Q: The target is a bacterial BrnT family toxin: MCVGQVVFEWNNEKNAKNKKKHGVDFEEAITIFFNMPLRVVFDPDHSEKEDRYIAIGISIKSRTLVVVHCESEDGKLVRIISARKATKNEAKILLGE

The starting antibody Fv, with heavy (HC) and light (LC) chains each numbered sequentially, is: VH: EVQLQQSGAELVKPGASVKLSCTASGFTITDDYIHWVKQRPEQGLEWIGRINPKSGVTKYDPKFQGKATITADTSSNSAYLQLSSLTSEDTAVYYCSREDDDGTLDYWGQGTLVTVSA VL: DIQMTQSPSSLSASLGGKVTITCKASQDIFGNKAWYQHKPGKGPRLLIHYAESRPPGIPSRFSGSGSGRDYSFSISNLEPEDIATYYCLQSSGRATFGGGTKLEIK

In silico complex, binder last:
Amino acid sequence: MCVGQVVFEWNNEKNAKNKKKHGVDFEEAITIFFNMPLRVVFDPDHSEKEDRYIAIGISIKSRTLVVVHCESEDGKLVRIISARKATKNEAKILLGE
Amino acid sequence: EVQLQQSGAELVKPGASVKLSCTASGFTITDDYIHWVKQRPEQGLEWIGRINPKSGVTKYDPKFQGKATITADTSSNSAYLQLSSLTSEDTAVYYCSREDDDGTLDYWGQGTLVTVSA
Amino acid sequence: DIQMTQSPSSLSASLGGKVTITCKASQDIFGNKAWYQHKPGKGPRLLIHYAESRPPGIPSRFSGSGSGRDYSFSISNLEPEDIATYYCLQSSGRATFGGGTKLEIK
């Protein structure tokens, strides 16, 4: 899925499992990347072959999500791994509290 | 149904090696990380290390560098823990666990008792 | 490296009561905070993940809270089956356990 100069992709089976597990599909998850505020944290312990990140942002459905994703070196390809609603305390991180 | 089935109890002599297995059902191990955890008698849980079975890349707690070797075999859907140069300090129950895409160790094996005795 | 300091190491409580266990992380890092029940002869059982969320199938009498370095876990309406050792865990590519809390029901 292309949005501007960034391509988003995912495994369709993971998307279905994630929706069943967390009530969040990856179509909603990618919308956090186009809203502010957005916080992105590098995950070095899972960044063996690809750079892995954890993002916290607000989706088009107005809920705060935590999205695990990998990115290509140039940042133009983003692969979604998982997505879930942020907890109350995780959401405070997004607001700088 | 996700399950991790571990191999049976081992009675081994000091100085020997042992290789423990952890076989997954209900998921493909290349989808997730597999961790190994040690529990000595009357002691707490200690993290040994983990493997990404897709890439083969491992990470170990420094205490277990040179003691433990973690491997995976995608064809048998299994992960393994090899312990070398066994001493009485290695007598413990060893658990395997799956780390899901969210970073949670959500499913655990039943544990394997290793007893090191002369 | 992260250390998890869990308190208390043991406790005793009455049926129907409530207990609270705490963990303090040596660093404030972003990562999964979880609580496990462990009984002899079985693998650990996940009760709480993301510090405050219950996985499906976990009774509501189990709860967790906390942020930053300070985390707590509570069991309300204690039942005989709750006799176990409880561990906090922090995972962010490696796993660090608290020292454990042995719970007895009197």

A: All structures and binding changes here are computed predictions, not measurements.

Q: What do HC D102M and LC G31F do?

A: They are predicted to improve binding and are carried forward. HC Met102 trades aspartate's polar bonds to target Lys21, His22 and Ser82 for packing along Ser82, Ala83 and Arg84. LC Phe31 reaches target Ile54 and Val66, where glycine had no lasting contact. Covering these strands with nonpolar side chains probably helps, though neither mutation is tested alone.

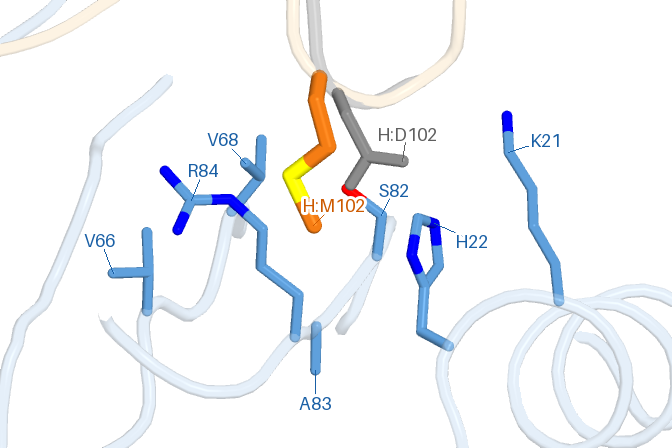
HC D102M, old side chain gray and new orange, with target residues including Lys21, Ser82 and Arg84 in blue. These views use one predicted model apiece and draw its polar contacts as dashes; the text follows the consensus of the predictions, so the two can differ.

Q: What about HC Y33G and V57L with LC Y50F and S92A?

A: The calculation disfavors this variant. Removing HC Tyr33 loses packing against target His46 and a hydrogen bond to Glu48, and HC Asn52 also lets go of that glutamate. These losses may outweigh the packing that HC Leu57 and LC Phe50 preserve.

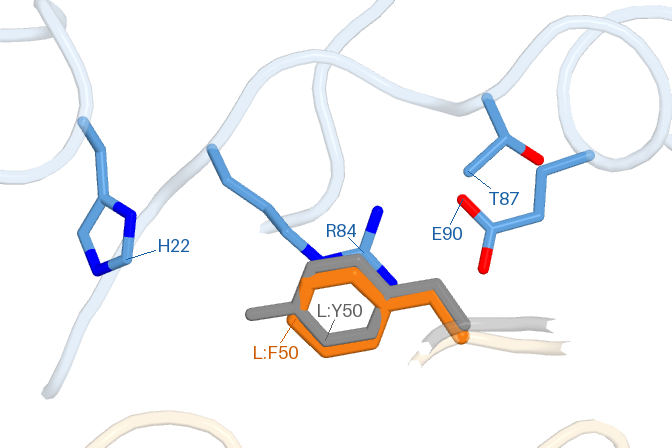
LC Y50F with target Arg84, Thr87 and Glu90.

Q: And LC Y50M with R94P?

A: Predicted binding is weaker. LC Met50 lies against target Arg84 as tyrosine did, and LC Pro94 grazes target Asp45. The contacts offer no clear explanation.

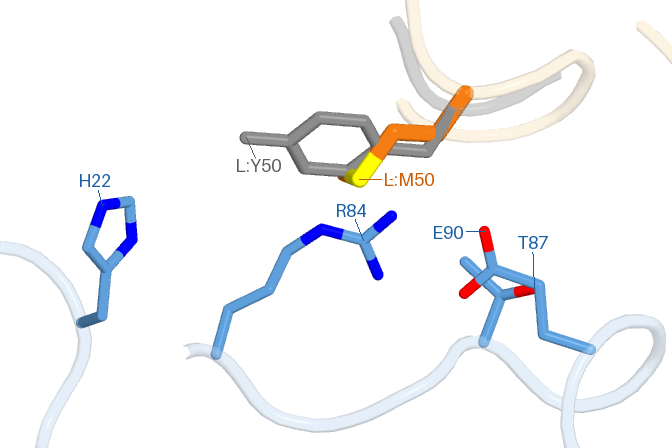
LC Y50M with target His22, Arg84 and Glu90.

Q: How do LC F31W, S92D and R94K fare?

A: They are predicted to be harmless, but bring no gain and are not kept. LC Trp31 retains target Ile54 but loses Val66, while the other two positions make little or no contact.

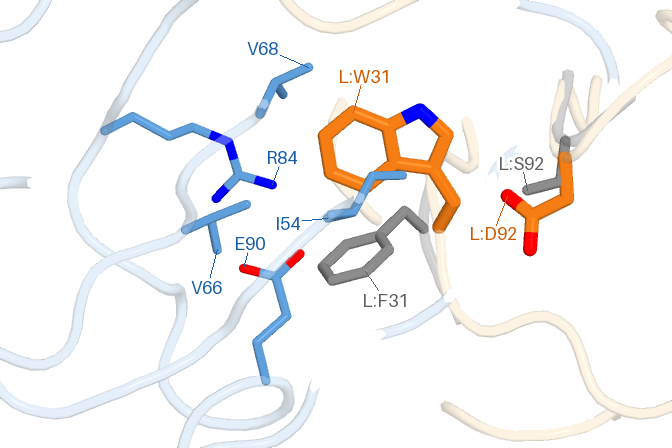
LC F31W and S92D with target Ile54, Val66 and Val68.

Q: What happens with HC V57I plus LC S91T and R94P?

A: This variant is superior by the score and becomes the best design so far. HC Ile57 still rests on target Glu48, while LC Thr91 and Pro94 brush the same loop at Asp45. HC Arg50 gains a salt bridge to that aspartate, and HC Asp101 switches from target Lys21 to Lys14. A better fit around the acidic loop may explain the gain.

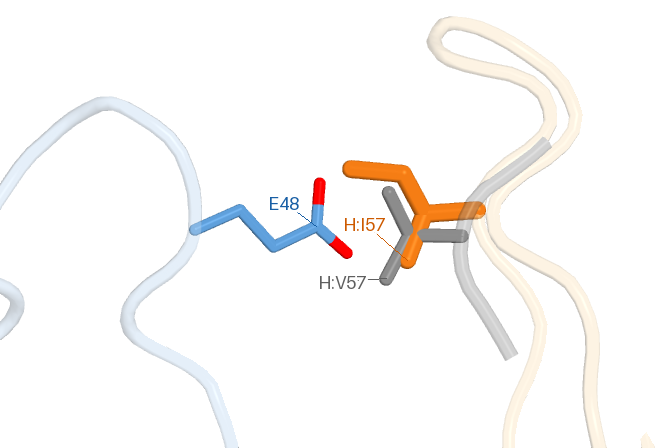
HC V57I with target Glu48.

Q: And HC D32Y and L105V with LC N32R and R54L?

A: The calculation favors them, so all four join the best design so far. Only LC Arg32 reaches the target, lightly, at Val41 and Ile54. The benefit may be indirect: HC Asp101 gains a salt bridge to target Arg52, and LC Phe31 shifts from target Ile54 to the helix residues Asn89 and Ile93.

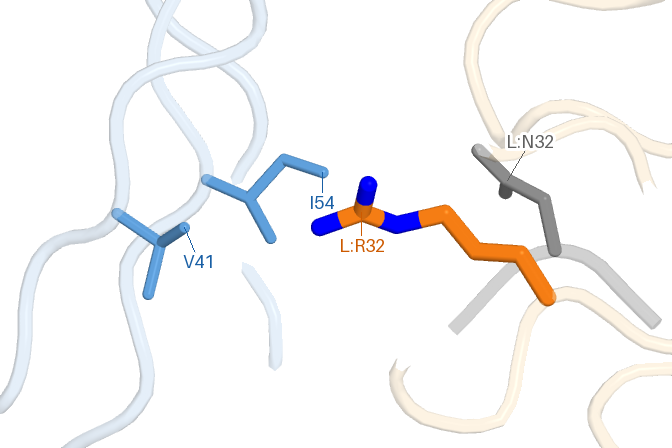
LC N32R with target Val41 and Ile54.

Q: What do LC Y50D, T91P and P94L do?

A: Predicted binding is far weaker. LC Asp50 forms a salt bridge to target Arg84 but sits near Glu90, which may repel it. LC positions 91 and 94 lose touch with target Asp45, and the salt bridges from HC Arg50 to target Asp45 and HC Asp101 to target Arg52 disappear.

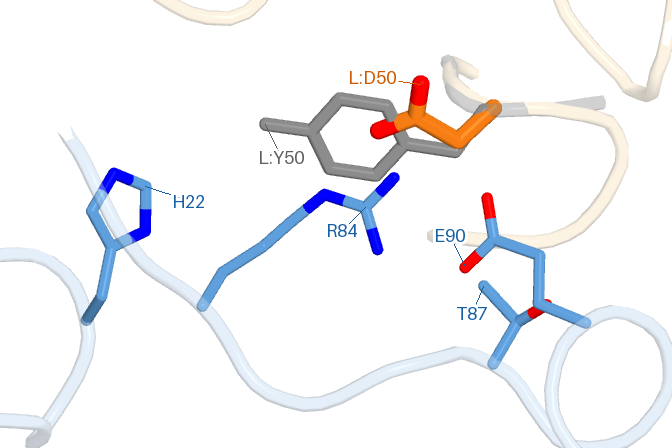
LC Y50D with target Arg84 and Glu90.

Q: How about HC K59R with LC F31Y, T91H and S92R?

A: They are strongly disfavored. HC Arg59 and LC Tyr31 preserve the earlier contacts, but LC His91 leaves the target's Asp45 loop and HC Asp101 loses target Arg52. LC Arg32 also ends up near target Arg84, a possible repulsion.

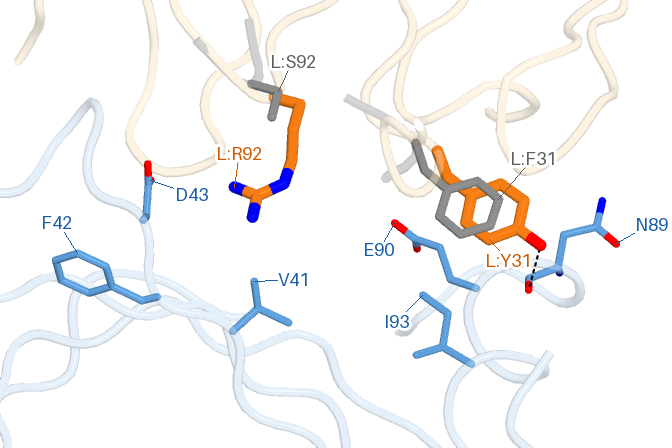
LC F31Y and S92R with target Val41, Asp43, Asn89 and Ile93.

Q: And HC R50K with LC E52L?

A: The pair is predicted to impair binding greatly. HC Lys50 keeps the salt bridge to target Asp45 but loses the backbone hydrogen bond. LC Leu52 cannot make glutamate's hydrogen bonds to target Thr87 and Asn89. Either loss could matter.

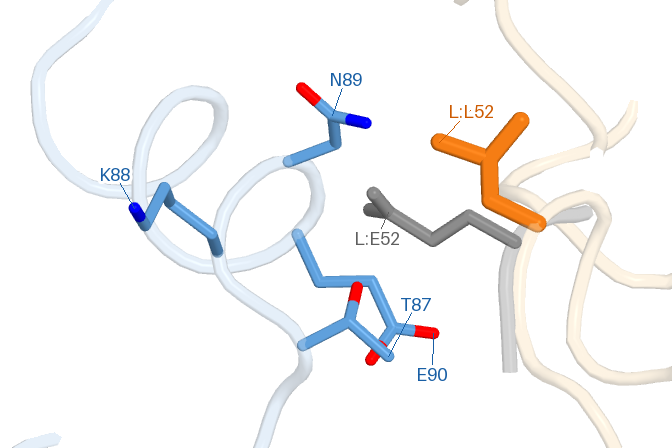
LC E52L with target Thr87, Lys88 and Asn89.

Q: What of HC Y33W and D101K with LC Y50N?

A: This variant is far inferior by the score. It has no reliable modelled placement, so its contacts are unknown. HC Asp101 paired with target Lys14 and Arg52, making charge reversal a plausible cause, but two interface tyrosines change as well.

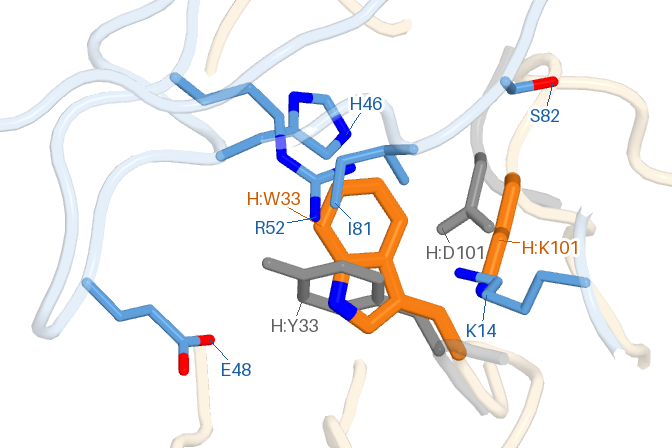
HC D101K and Y33W, laid onto the earlier design's pose, with target Lys14, His46, Glu48 and Arg52.

Q: How do HC S55R, LC Y50F and LC P94L compare?

A: They are predicted to be harmful. HC Arg55 exchanges a hydrogen bond to target Glu48 for a salt bridge to Glu50, but approaches the positive Lys49 and Arg79, which may offset that. LC Leu94 meets target Asp45 more loosely than proline, while LC Phe50 stays against target Arg84.

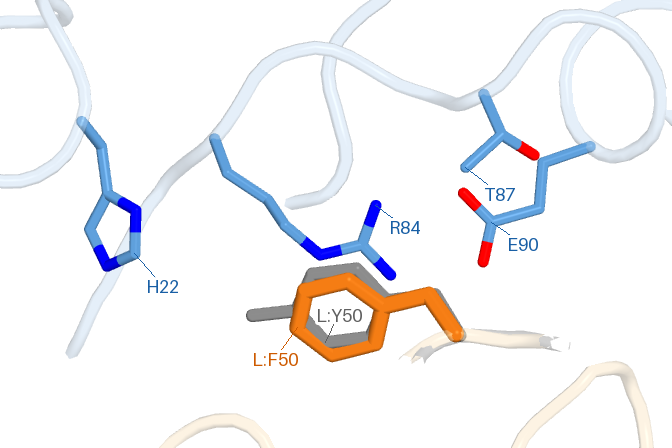
LC Y50F with target His22, Arg84 and Thr87.

Q: And HC R50H and M102E with LC G93R?

A: Predicted binding weakens. HC Glu102 recovers the polar bonds of the original aspartate but gives up methionine's packing on target Val66, Val68, Ala83 and Arg84. HC His50 also loses arginine's bonds to target Asp45, so the cost cannot be assigned to one mutation.

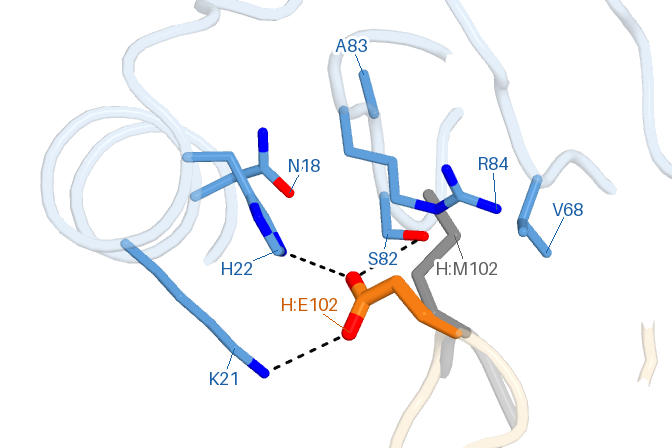
HC M102E with target Lys21, His22, Val68 and Ser82.

Q: What about HC Y33F and S55E with LC R32Y?

A: Predicted binding is about unchanged, and they are not kept. Both HC mutations remove hydrogen bonds to target Glu48. In possible compensation, HC Glu55 pairs with target Lys49, and LC Tyr32 hydrogen-bonds to target Asp43 while lying against His46 and Ile54.

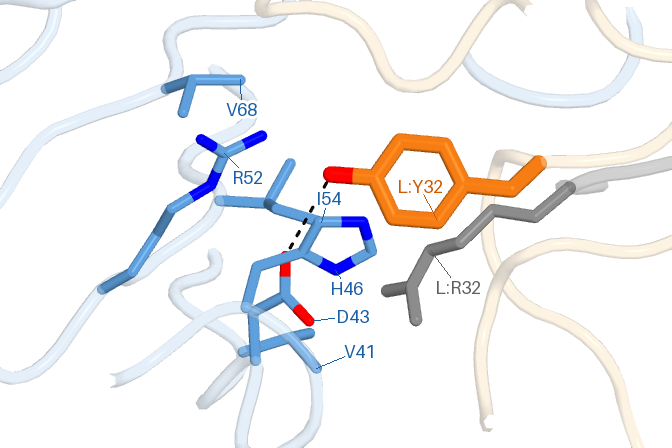
LC R32Y with target Asp43, His46 and Ile54.

Q: What follows from HC N52R, I57D and M102Q with LC S53Y?

A: The calculation disfavors them. HC Arg52 forms a salt bridge to target Glu48, but HC Asp57 puts a negative charge beside it, and HC Tyr33 loses its hydrogen bond there. HC Gln102 bonds to target Ser82 and Arg84 yet leaves Val66 and Val68, which may also cost.

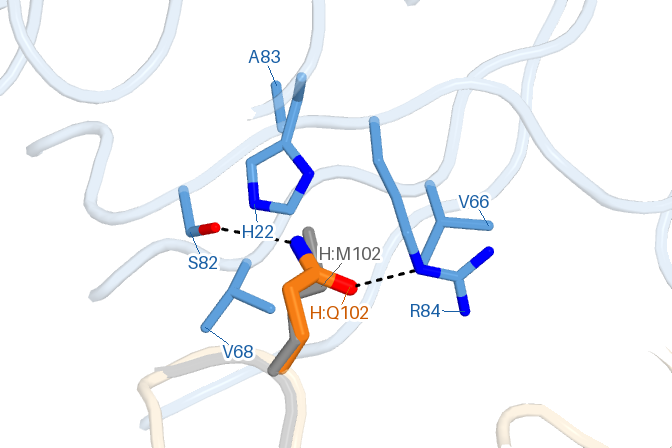
HC M102Q with target Val66, Val68, Ser82 and Arg84.

Q: And LC F31T with S53R?

A: They are roughly neutral by the score, so the best design so far stands. LC Thr31 replaces broader helix packing with a hydrogen bond to target Glu90. LC Arg53 bonds to the backbone of target Lys85 and Ala86 but nears the positive Arg84. Gains and losses seem to cancel.

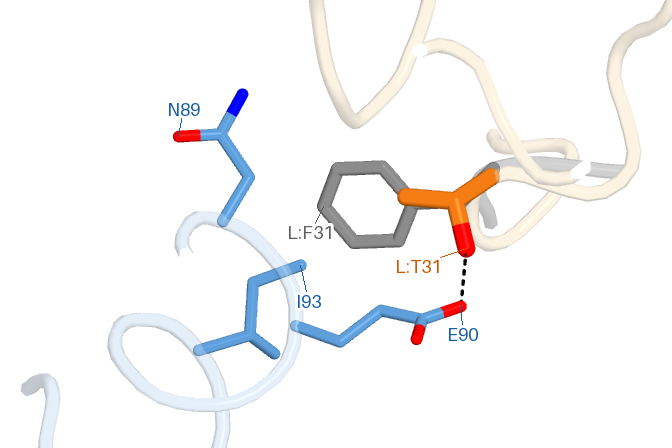
LC F31T with target Asn89, Glu90 and Ile93.

Q: How do HC Y33V and N52K with LC S53N fare?

A: They are predicted to impair binding. HC Val33 only skims target His46 and cannot hydrogen-bond to Glu48. A salt bridge from HC Lys52 to that glutamate apparently does not compensate, and LC Asn53 remains peripheral.

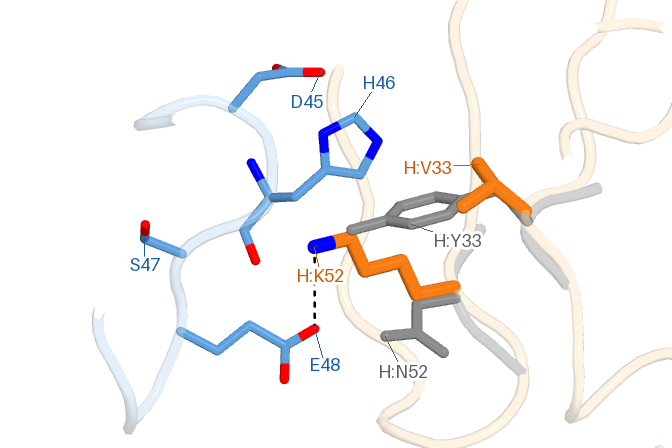
HC N52K and Y33V with target His46 and Glu48.

Q: What about HC D106T with LC F31V, S53N and G93K?

A: Predicted binding is much weaker, and the complex is too uncertain to show why. Of the replaced residues, only LC Phe31 made substantial contact, against target Asn89, Glu90 and Ile93.

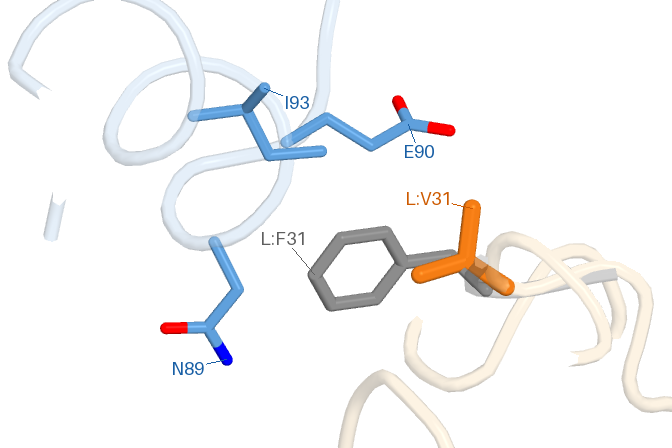
LC F31V, laid onto the earlier design's pose, with target Asn89, Glu90 and Ile93.

Q: Which design is best overall?

A: It carries HC D32Y, V57I, D102M and L105V with LC G31F, N32R, R54L, S91T and R94P, and its predicted binding is far stronger than at the start: VH: EVQLQQSGAELVKPGASVKLSCTASGFTITDYYIHWVKQRPEQGLEWIGRINPKSGITKYDPKFQGKATITADTSSNSAYLQLSSLTSEDTAVYYCSREDDMGTVDYWGQGTLVTVSA VL: DIQMTQSPSSLSASLGGKVTITCKASQDIFFRKAWYQHKPGKGPRLLIHYAESLPPGIPSRFSGSGSGRDYSFSISNLEPEDIATYYCLQTSGPATFGGGTKLEIK

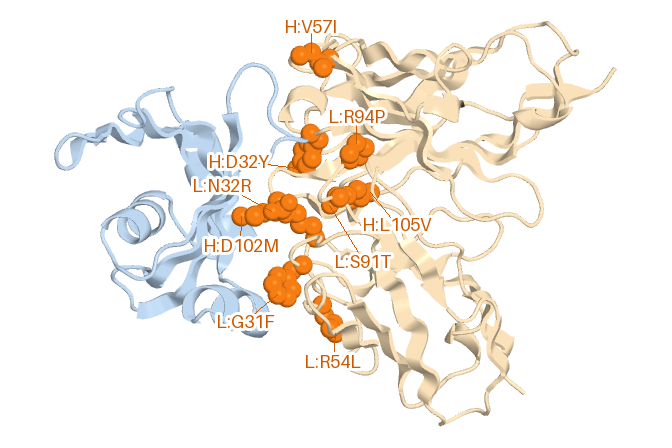
The final complex, target pale blue and binder pale orange, with side chains that differ from the start as orange spheres.

Q: What does this target want from a binder?

A: Since mutations come in groups, the preferences are inferred. The predictions favor nonpolar packing from HC Met102 on the target strands around Val66, Val68 and Ala83, and LC Tyr50 against target Arg84. LC Phe31 covers the nearby helix, though variants with tryptophan or threonine there hold level.

At the acidic loop, they favor HC Arg50 and Lys59 pairing with target Asp45, LC Pro94 alongside, an aromatic ring such as HC Tyr33 on target His46, and a hydrogen-bond donor such as HC Asn52 for target Glu48. Acidic HC Asp100 and Asp101 suit target Lys21, Lys14 and Arg52, while LC Glu52 hydrogen-bonds to target Thr87 and Asn89.

They disfavor variants that shrink HC Tyr33, make HC Met102 polar, reverse HC Asp101's charge, or replace HC Arg50, LC Tyr50 or LC Glu52. A new salt bridge seems a poor trade when it sacrifices packing or brings like charges together.